A nanobody against PurS from Methanocalculus

The target is PurS from Methanocalculus, a subunit of phosphoribosylformylglycinamidine synthase, an enzyme of purine biosynthesis.

Target sequence: MKFDLIITISLKEGMLNPEAGAIQRAIAHLGYTTDQVKTSDQFRITLDAEDKEKAEDIGRDICERLLANPVIHRYDIEVL

Starting nanobody (VHH): QVQLVESGGGLVQAGDSLTLSCAASGRTDSIKQMGWFRQHPGKEREFVASIGVSTGSTYYADSVKGRFTISRDDVKNMVYLQMNSLKPEDTAVYYCAAFKRTYSNPTAEDVAYWGQGTQVTVSS

Co-folded model of the target and the binder:
Amino acid sequence: MKFDLIITISLKEGMLNPEAGAIQRAIAHLGYTTDQVKTSDQFRITLDAEDKEKAEDIGRDICERLLANPVIHRYDIEVL
Amino acid sequence: QVQLVESGGGLVQAGDSLTLSCAASGRTDSIKQMGWFRQHPGKEREFVASIGVSTGSTYYADSVKGRFTISRDDVKNMVYLQMNSLKPEDTAVYYCAAFKRTYSNPTAEDVAYWGQGTQVTVSS
Repeated sequence: MKFDLIITISLKEGMLNPEAGAIQRAIAHLGYTTDQVKTSDQFRITLDAEDKEKAEDIGRDICERLLANPVIHRYDIEVL
Repeated sequence: QVQLVESGGGLVQAGDSLTLSCAASGRTDSIKQMGWFRQHPGKEREFVASIGVSTGSTYYADSVKGRFTISRDDVKNMVYLQMNSLKPEDTAVYYCAAFKRTYSNPTAEDVAYWGQGTQVTVSS
């Protein structure tokens, strides 16, 4: 049975984000003051699994073994 | 459309144990993770523990690892927080929380539904 996973990879609280800092400075050069910029990567993965629980288990395994560095990243998973 | 009701809070002595319970009701089919946050006087809510609804995967804040255990009764839609070796710094209002996604490191901004909170007071 086919499932779509929406996986979002982002930095844990307190981690430095140089890309977000550069974007915040660029926004300031456009004339806008911002309190915070955050970034994340999102993956939509289509796969076969027995059910949603199994699909989520596969998604978690992909995050922990490939997509996320557990020292600096957090992730979230939605099974559509 | 989801209601969370906490119970089990109270006044205990340092070193004691206490179990908090949270009952979820309403349209709970969208809930993927449940957990607990706490709020010390004058501070923001901080993450304590969470558990995946279908996976049973658990996550803990460093400050409670080894002392607190989260568990779930899937049939009853109940989540429990067993708190052992309580310290005065564990004094806080404890909130049950529910999430529509599975987060590896949940924050208060990720929470979809909050309970009303239950007071835990640990005296010396």

The site on PurS includes a helical face (Lys52, Glu53, Glu56, Asp57, Arg60 and Glu64), a strand from Arg74 to Glu78, and the loop residues Lys12, Glu13 and Lys38. Residues are numbered sequentially along each chain, without an antibody numbering scheme. All structures and binding outcomes here are computed, and none comes from an experiment. The starting nanobody has no reliably modelled position on the target. Each mutant is made from the running best and compared with it.

The first mutant combines S54L in CDR2 with N105D in CDR3, and it is predicted to bind more tightly than the start. A defined complex emerges, in which Leu54 rests against the target's Lys52 and Glu56 and Asp105 makes a backbone hydrogen bond to the target's Arg74. Leucine plausibly suits the hydrocarbon stems of these charged helical side chains, although the gain cannot be assigned to either substitution alone. Both are carried forward.

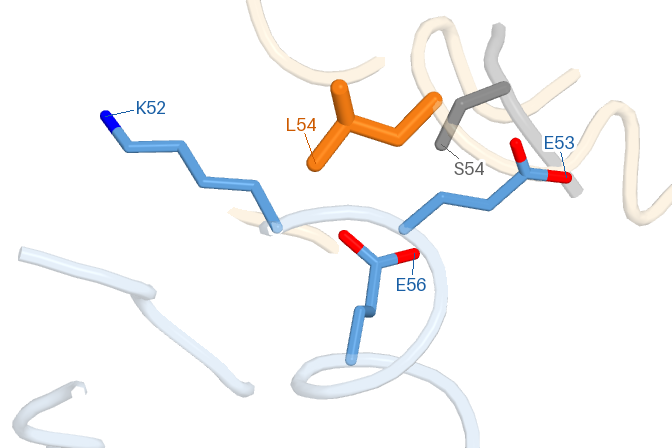
S54L beside the target's Lys52, Glu53 and Glu56, with the old side chain gray, the new one orange and target residues blue. Only one of the repeated predictions is pictured each time, with dashes for its possible hydrogen bonds; the discussion ignores those that don't recur across predictions.

With Y103H in CDR3, the nanobody is expected to hold the target more loosely. Tyr103 lies against the target's Arg74 and Asp76. Histidine hydrogen-bonds to both but packs only against Asp76. The binder's Arg101 also loses its salt bridge and packing with that aspartate, and its Thr107 leaves the target's Glu13. The new polar bonds apparently do not repay these losses, and Tyr103 stays.

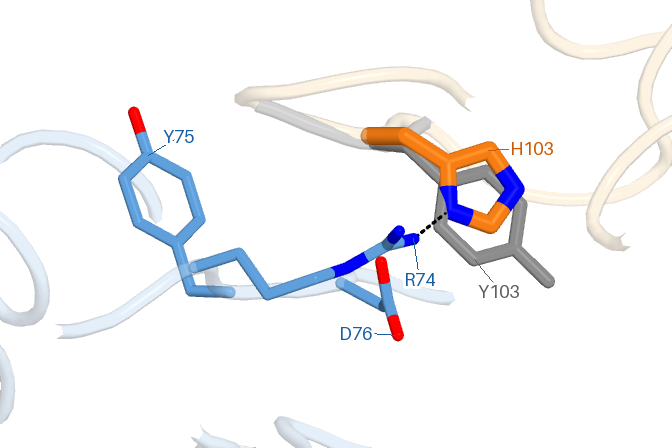
Y103H with the target's Arg74, Tyr75 and Asp76.

For L54V in CDR2 together with D110G in CDR3, predicted affinity falls far below that of the running best. Beforehand, Leu54 touches the target's Lys52 and Glu56, and Asp110 forms a salt bridge with the target's Arg74. Afterwards the nanobody cannot be placed with confidence. Valine's shorter reach, the missing charge or glycine's flexibility could each contribute, and neither substitution is kept.

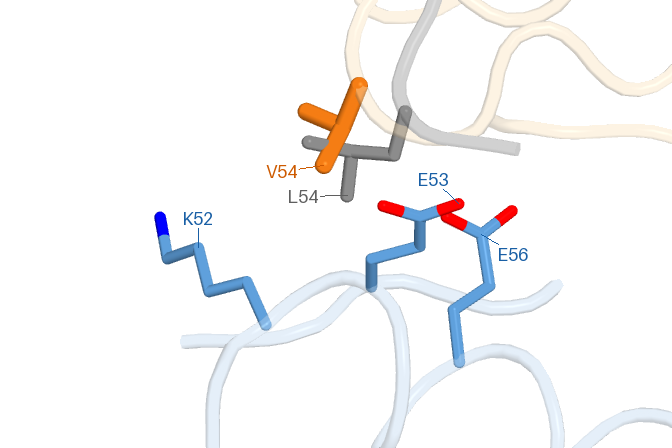
L54V with the target's Lys52, Glu53 and Glu56.

The CDR3 mutant carrying R101M and S104I is predicted to bind far more weakly than the running best. Arg101 forms salt bridges with the target's Asp76 and Glu78, while Ser104 bonds to the backbone of the target's Tyr75 through both its main chain and its hydroxyl. Methionine lacks the charge and isoleucine the hydroxyl, so either may undermine the hold on the strand. The mutant yields no dependable complex and is set aside.

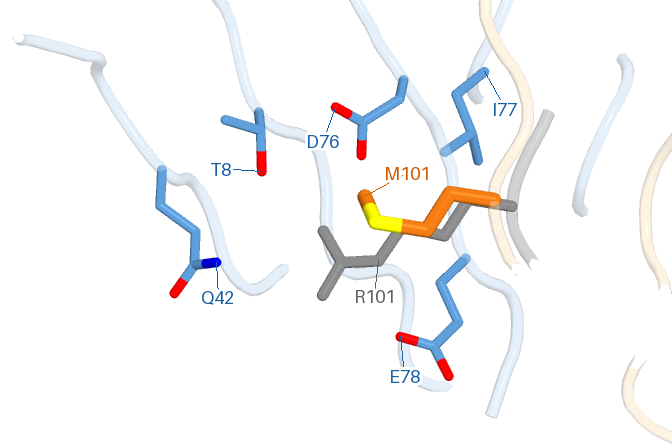
R101M, with the mutant laid onto the earlier design's pose, near the target's Asp76, Ile77 and Glu78.

With T102H in CDR3, the nanobody is expected to bind about as before. Thr102 hydrogen-bonds to the target's Glu56 and packs against it. Histidine gives up that bond, keeps the packing and also reaches the target's Arg60. Both residues pair backbone to backbone with the target's Ile77, which may explain why the exchange is tolerated. The running best retains Thr102.

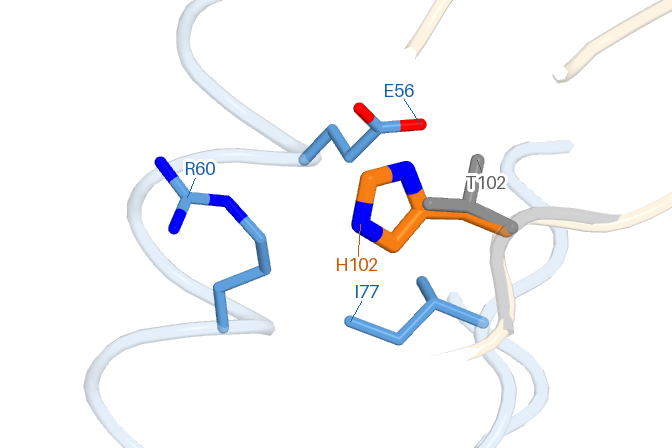
T102H with the target's Glu56, Arg60 and Ile77.

For S57Y in CDR2, predicted affinity improves on the running best. Ser57 only grazes the target's Arg60, whereas tyrosine lies against it, and an aromatic ring is a natural partner for arginine's flat, charged end. Elsewhere the binder's Thr55 gains contact with the target's Glu53, and the binder's Thr107 loses its packing against the target's Glu13. The broader contact with the helix probably accounts for the gain, and Tyr57 is carried forward.

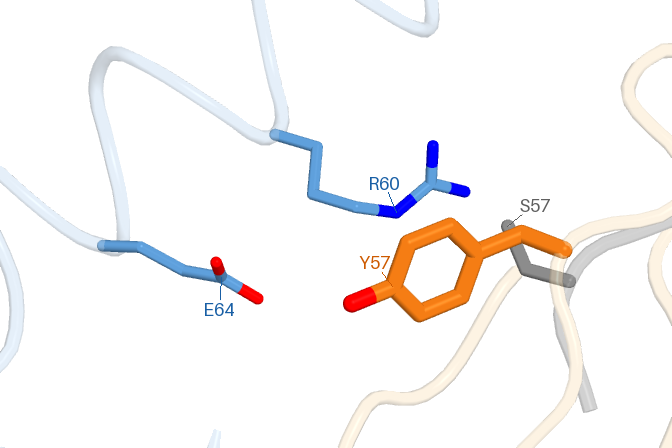
S57Y with the target's Arg60 and Glu64.

Set against the running best, the CDR3 mutant R101H is predicted to bind more weakly. Histidine touches the target's Asp76 and Glu78 and hydrogen-bonds to the former, but arginine's salt bridges to them are gone. In this background, a mostly neutral ring seems a poorer partner for the acidic pair. Arg101 remains in the running best.

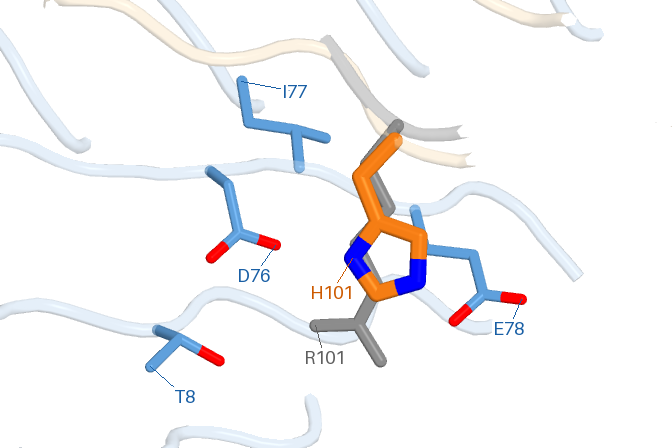
R101H with the target's Thr8, Asp76, Ile77 and Glu78.

With L54S in CDR2 and D105T in CDR3, the nanobody is expected to bind far more loosely. Leu54 leans on the target's Lys52, while serine merely brushes Glu53 and Glu56 on the same helix. Thr105 preserves the backbone hydrogen bond to the target's Arg74. The contacts make the lost leucine packing the likelier cause, though this mutant does not separate the substitutions. Both are dropped.

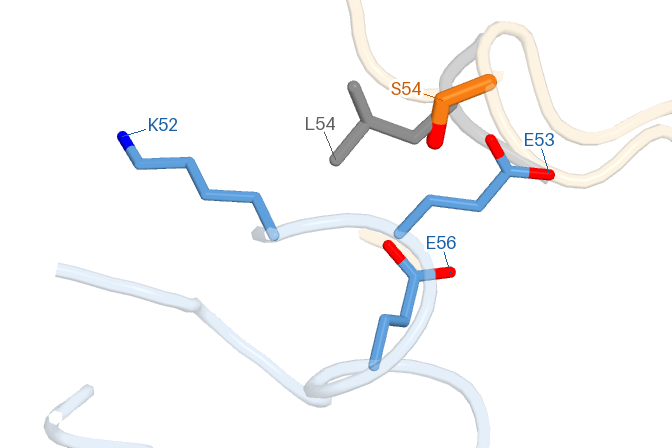
L54S with the target's Lys52, Glu53 and Glu56.

For D105E in CDR3, predicted affinity is about level with the running best. The longer glutamate reaches the target's Lys12 for packing and a salt bridge, and the backbone bond to the target's Arg74 persists. However, the binder's Tyr59 loses its hydrogen bond to the target's Arg60. The changes may cancel, or a surface salt bridge may be worth little here. The substitution is not retained.

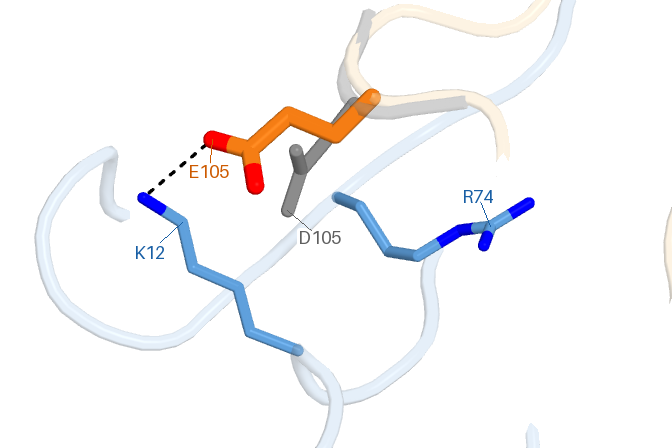
D105E with the target's Lys12 and Arg74.

The mutant pairing Y57Q in CDR2 with T102K in CDR3 is predicted to bind far more weakly than the running best. Tyr57 ordinarily covers the target's Arg60, and Thr102 touches the target's Glu56 while bonding to the backbone of its Ile77. No trustworthy arrangement survives the change. Losing the ring or bringing a long, positive lysine near that arginine could be responsible, and neither substitution goes forward.

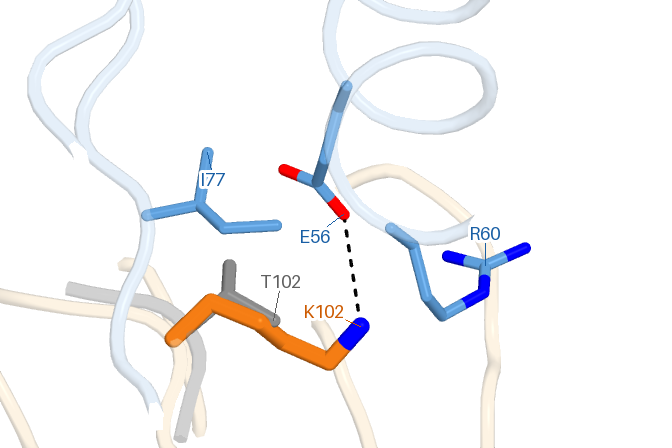
T102K with the target's Glu56, Arg60 and Ile77.

With Y57R in CDR2 and T107Y in CDR3, the nanobody is expected to bind much as before. Arg57 still lies against the target's Arg60 but brings like charges together. Tyr107 packs against the target's Glu13 and Arg74, which threonine scarcely reaches, and hydrogen-bonds to the Glu13 backbone. The binder's Asp105 gains a salt bridge to the target's Lys12, while the binder's Thr55 and Tyr59 lose hydrogen bonds to the helix. Gains and losses appear to balance, and the running best is unchanged.

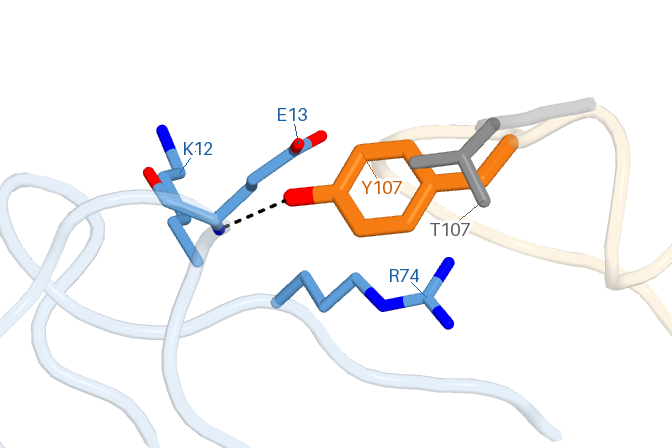
T107Y with the target's Lys12, Glu13 and Arg74.

For Y103I in CDR3, predicted affinity rises above that of the running best. Isoleucine keeps tyrosine's contact with the target's Asp76 and gives up the one with Arg74. In CDR2, Tyr57 gains a hydrogen bond to the target's Glu64, and Tyr59 both bonds to and packs against the target's Tyr75. A compact, nonpolar residue at 103 may let the neighbouring loop settle better, a benefit not seen with the polar histidine. Ile103 is carried forward.

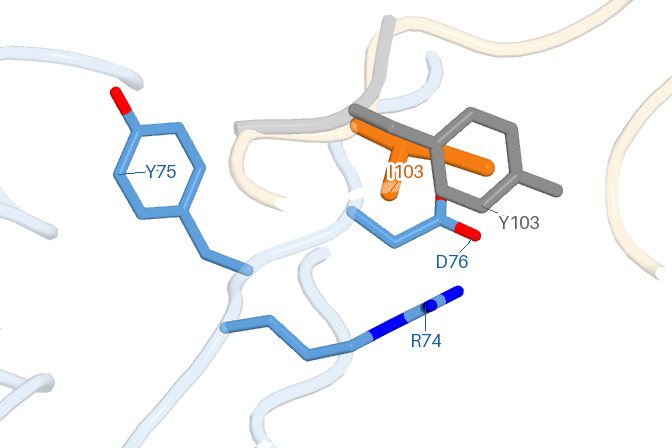
Y103I with the target's Arg74, Tyr75 and Asp76.

Compared with the running best, the CDR1 mutant D29S is predicted to bind more weakly. Neither aspartate nor serine makes a lasting contact with the target, and the only change elsewhere is an added hydrogen bond from the binder's Thr102 to the target's Glu56. The contacts do not explain the decline. Asp29 stays.

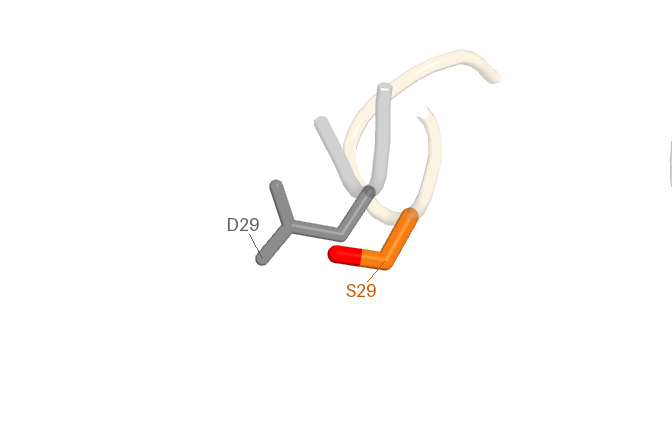
D29S, with no target residue close enough to be drawn.

With L54T in CDR2, the nanobody is expected to hold the target more loosely. Leu54 now sits against the target's Lys52 and Glu53, whereas threonine only skims Glu53. The binder's Thr55 also loses its packing on the helix, and its Tyr57 loses the bond to the target's Glu64. This single substitution suggests that leucine's nonpolar reach helps seat CDR2 as a whole. Leu54 is retained.

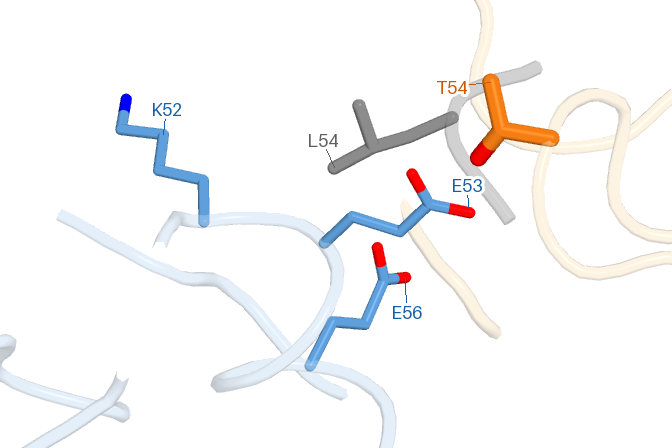
L54T with the target's Lys52, Glu53 and Glu56.

For R101H together with D105S, both in CDR3, predicted affinity improves on the running best. His101 replaces arginine's salt bridges with hydrogen bonds to the target's Asp76 and Glu78, still packing against both. Ser105, like the aspartate before it, touches the target's Lys12 and keeps the backbone bond to its Arg74. Elsewhere Thr102 gains a hydrogen bond to the target's Glu56, although Tyr57 loses its bond to the target's Glu64 and the binder's Lys32 approaches the like-charged Lys52 of the target.

Both substitutions are carried forward. The earlier R101H mutant, which has a lower predicted affinity than its parent, lacks the hydrogen bond to the target's Glu78. The different outcome could reflect Ser105, the intervening arrival of Ile103, or their combination with histidine.

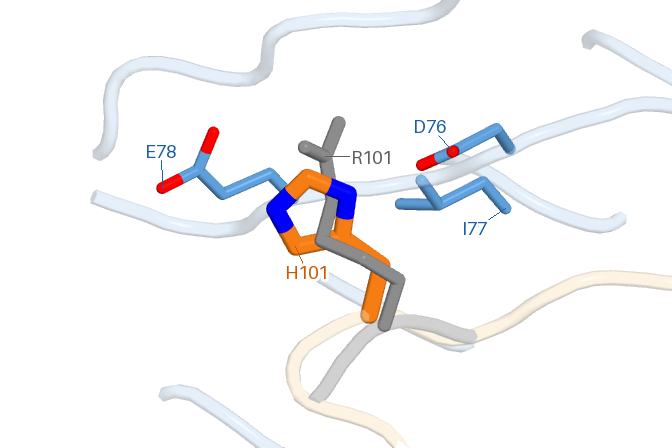
R101H with the target's Asp76, Ile77 and Glu78.

The CDR3 mutant E109D and the running best are predicted to bind about equally. Glu109 forms a salt bridge with the target's Lys38, while the shorter aspartate makes no persistent contact. That bridge therefore seems to contribute little. The running best keeps Glu109.

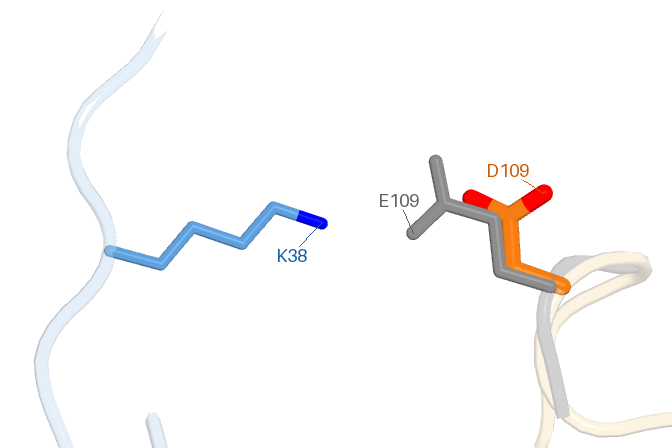
E109D with the target's Lys38.

With S104Y in CDR3, the nanobody is expected to bind more loosely. Tyrosine keeps the main-chain pairing with the target's Tyr75 and adds packing and hydrogen bonds at the target's Lys12 and Pro70. It forfeits serine's side-chain bond to the Tyr75 backbone, however, and the binder's Tyr59 no longer packs against that residue. A small, well-placed hydroxyl appears to be worth more than the added surface. Ser104 stays.

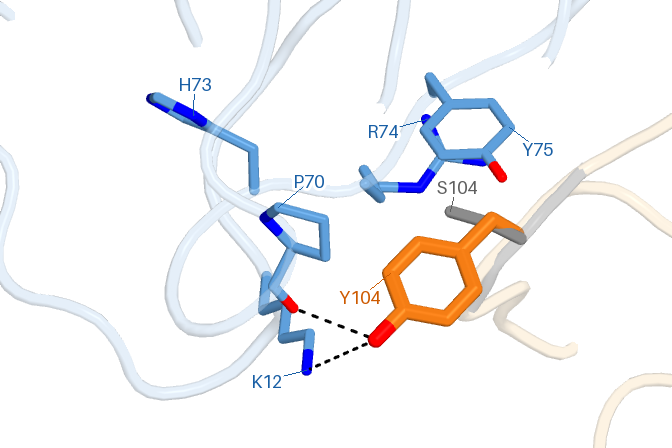
S104Y with the target's Lys12, Pro70, His73, Arg74 and Tyr75.

For Y57R alone in CDR2, predicted affinity declines from the running best. Arginine packs against the target's Arg60 as tyrosine does, but sets positive charge beside positive charge. The binder's Tyr59 also loses its hydrogen bond to that arginine and its packing against the target's Tyr75. Repulsion is a plausible cause, and T107Y may have offset it in the earlier pair, though the backgrounds differ. Tyr57 is retained.

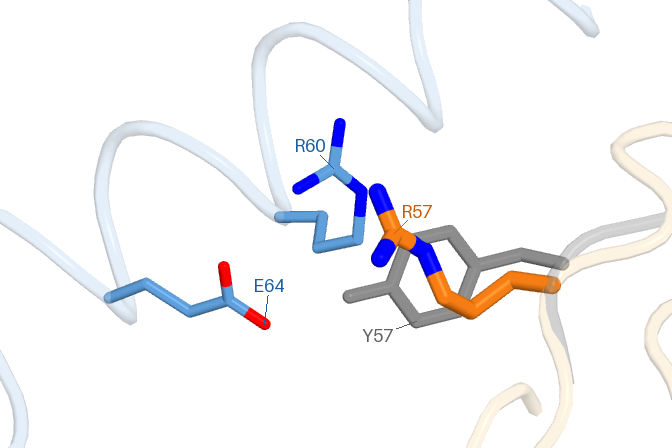
Y57R with the target's Arg60 and Glu64.

The best design overall carries S54L, S57Y, R101H, Y103I and N105S relative to the start. It is predicted to bind far better than the starting nanobody, and its interface is modelled with confidence.

Final sequence: QVQLVESGGGLVQAGDSLTLSCAASGRTDSIKQMGWFRQHPGKEREFVASIGVLTGYTYYADSVKGRFTISRDDVKNMVYLQMNSLKPEDTAVYYCAAFKHTISSPTAEDVAYWGQGTQVTVSS

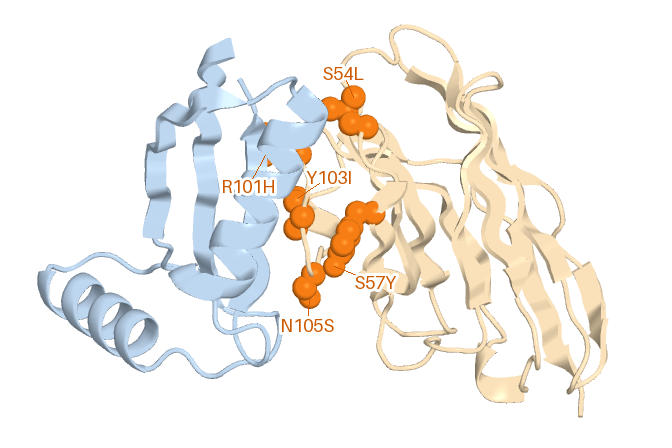
The whole final complex, with the target pale blue, the binder pale orange and the side chains that differ from the start as orange spheres.

The predictions favor a binder that pairs CDR3 with the target's strand while laying CDR2 across its helix. Along the strand, binder positions 102, 104 and 105 make backbone hydrogen bonds to the target's Ile77, Tyr75 and Arg74. Position 104 does best with a small serine, and 103 with nonpolar isoleucine ahead of tyrosine or histidine. Position 102 accepts threonine or histidine, and 105 accommodates several polar residues. Position 101 appears to need a hydrogen-bond donor for the target's Asp76 and Glu78, with the choice of arginine or histidine depending on the rest of the loop.

Against the helix, the predictions favor leucine at binder position 54 and tyrosine at 57, supported by Thr55 and Tyr59. They disfavor shorter side chains at 54, a positive charge at 57, a bulky ring at 104 and, for unclear reasons, serine in place of Asp29. Met101, Ile104, Lys102, Gln57 and Gly110 in the binder warrant caution, although each appears only in a double mutant. On this highly charged surface, predicted affinity responds more to well-fitted packing than to salt bridges with the target's loop residues Lys12 and Lys38.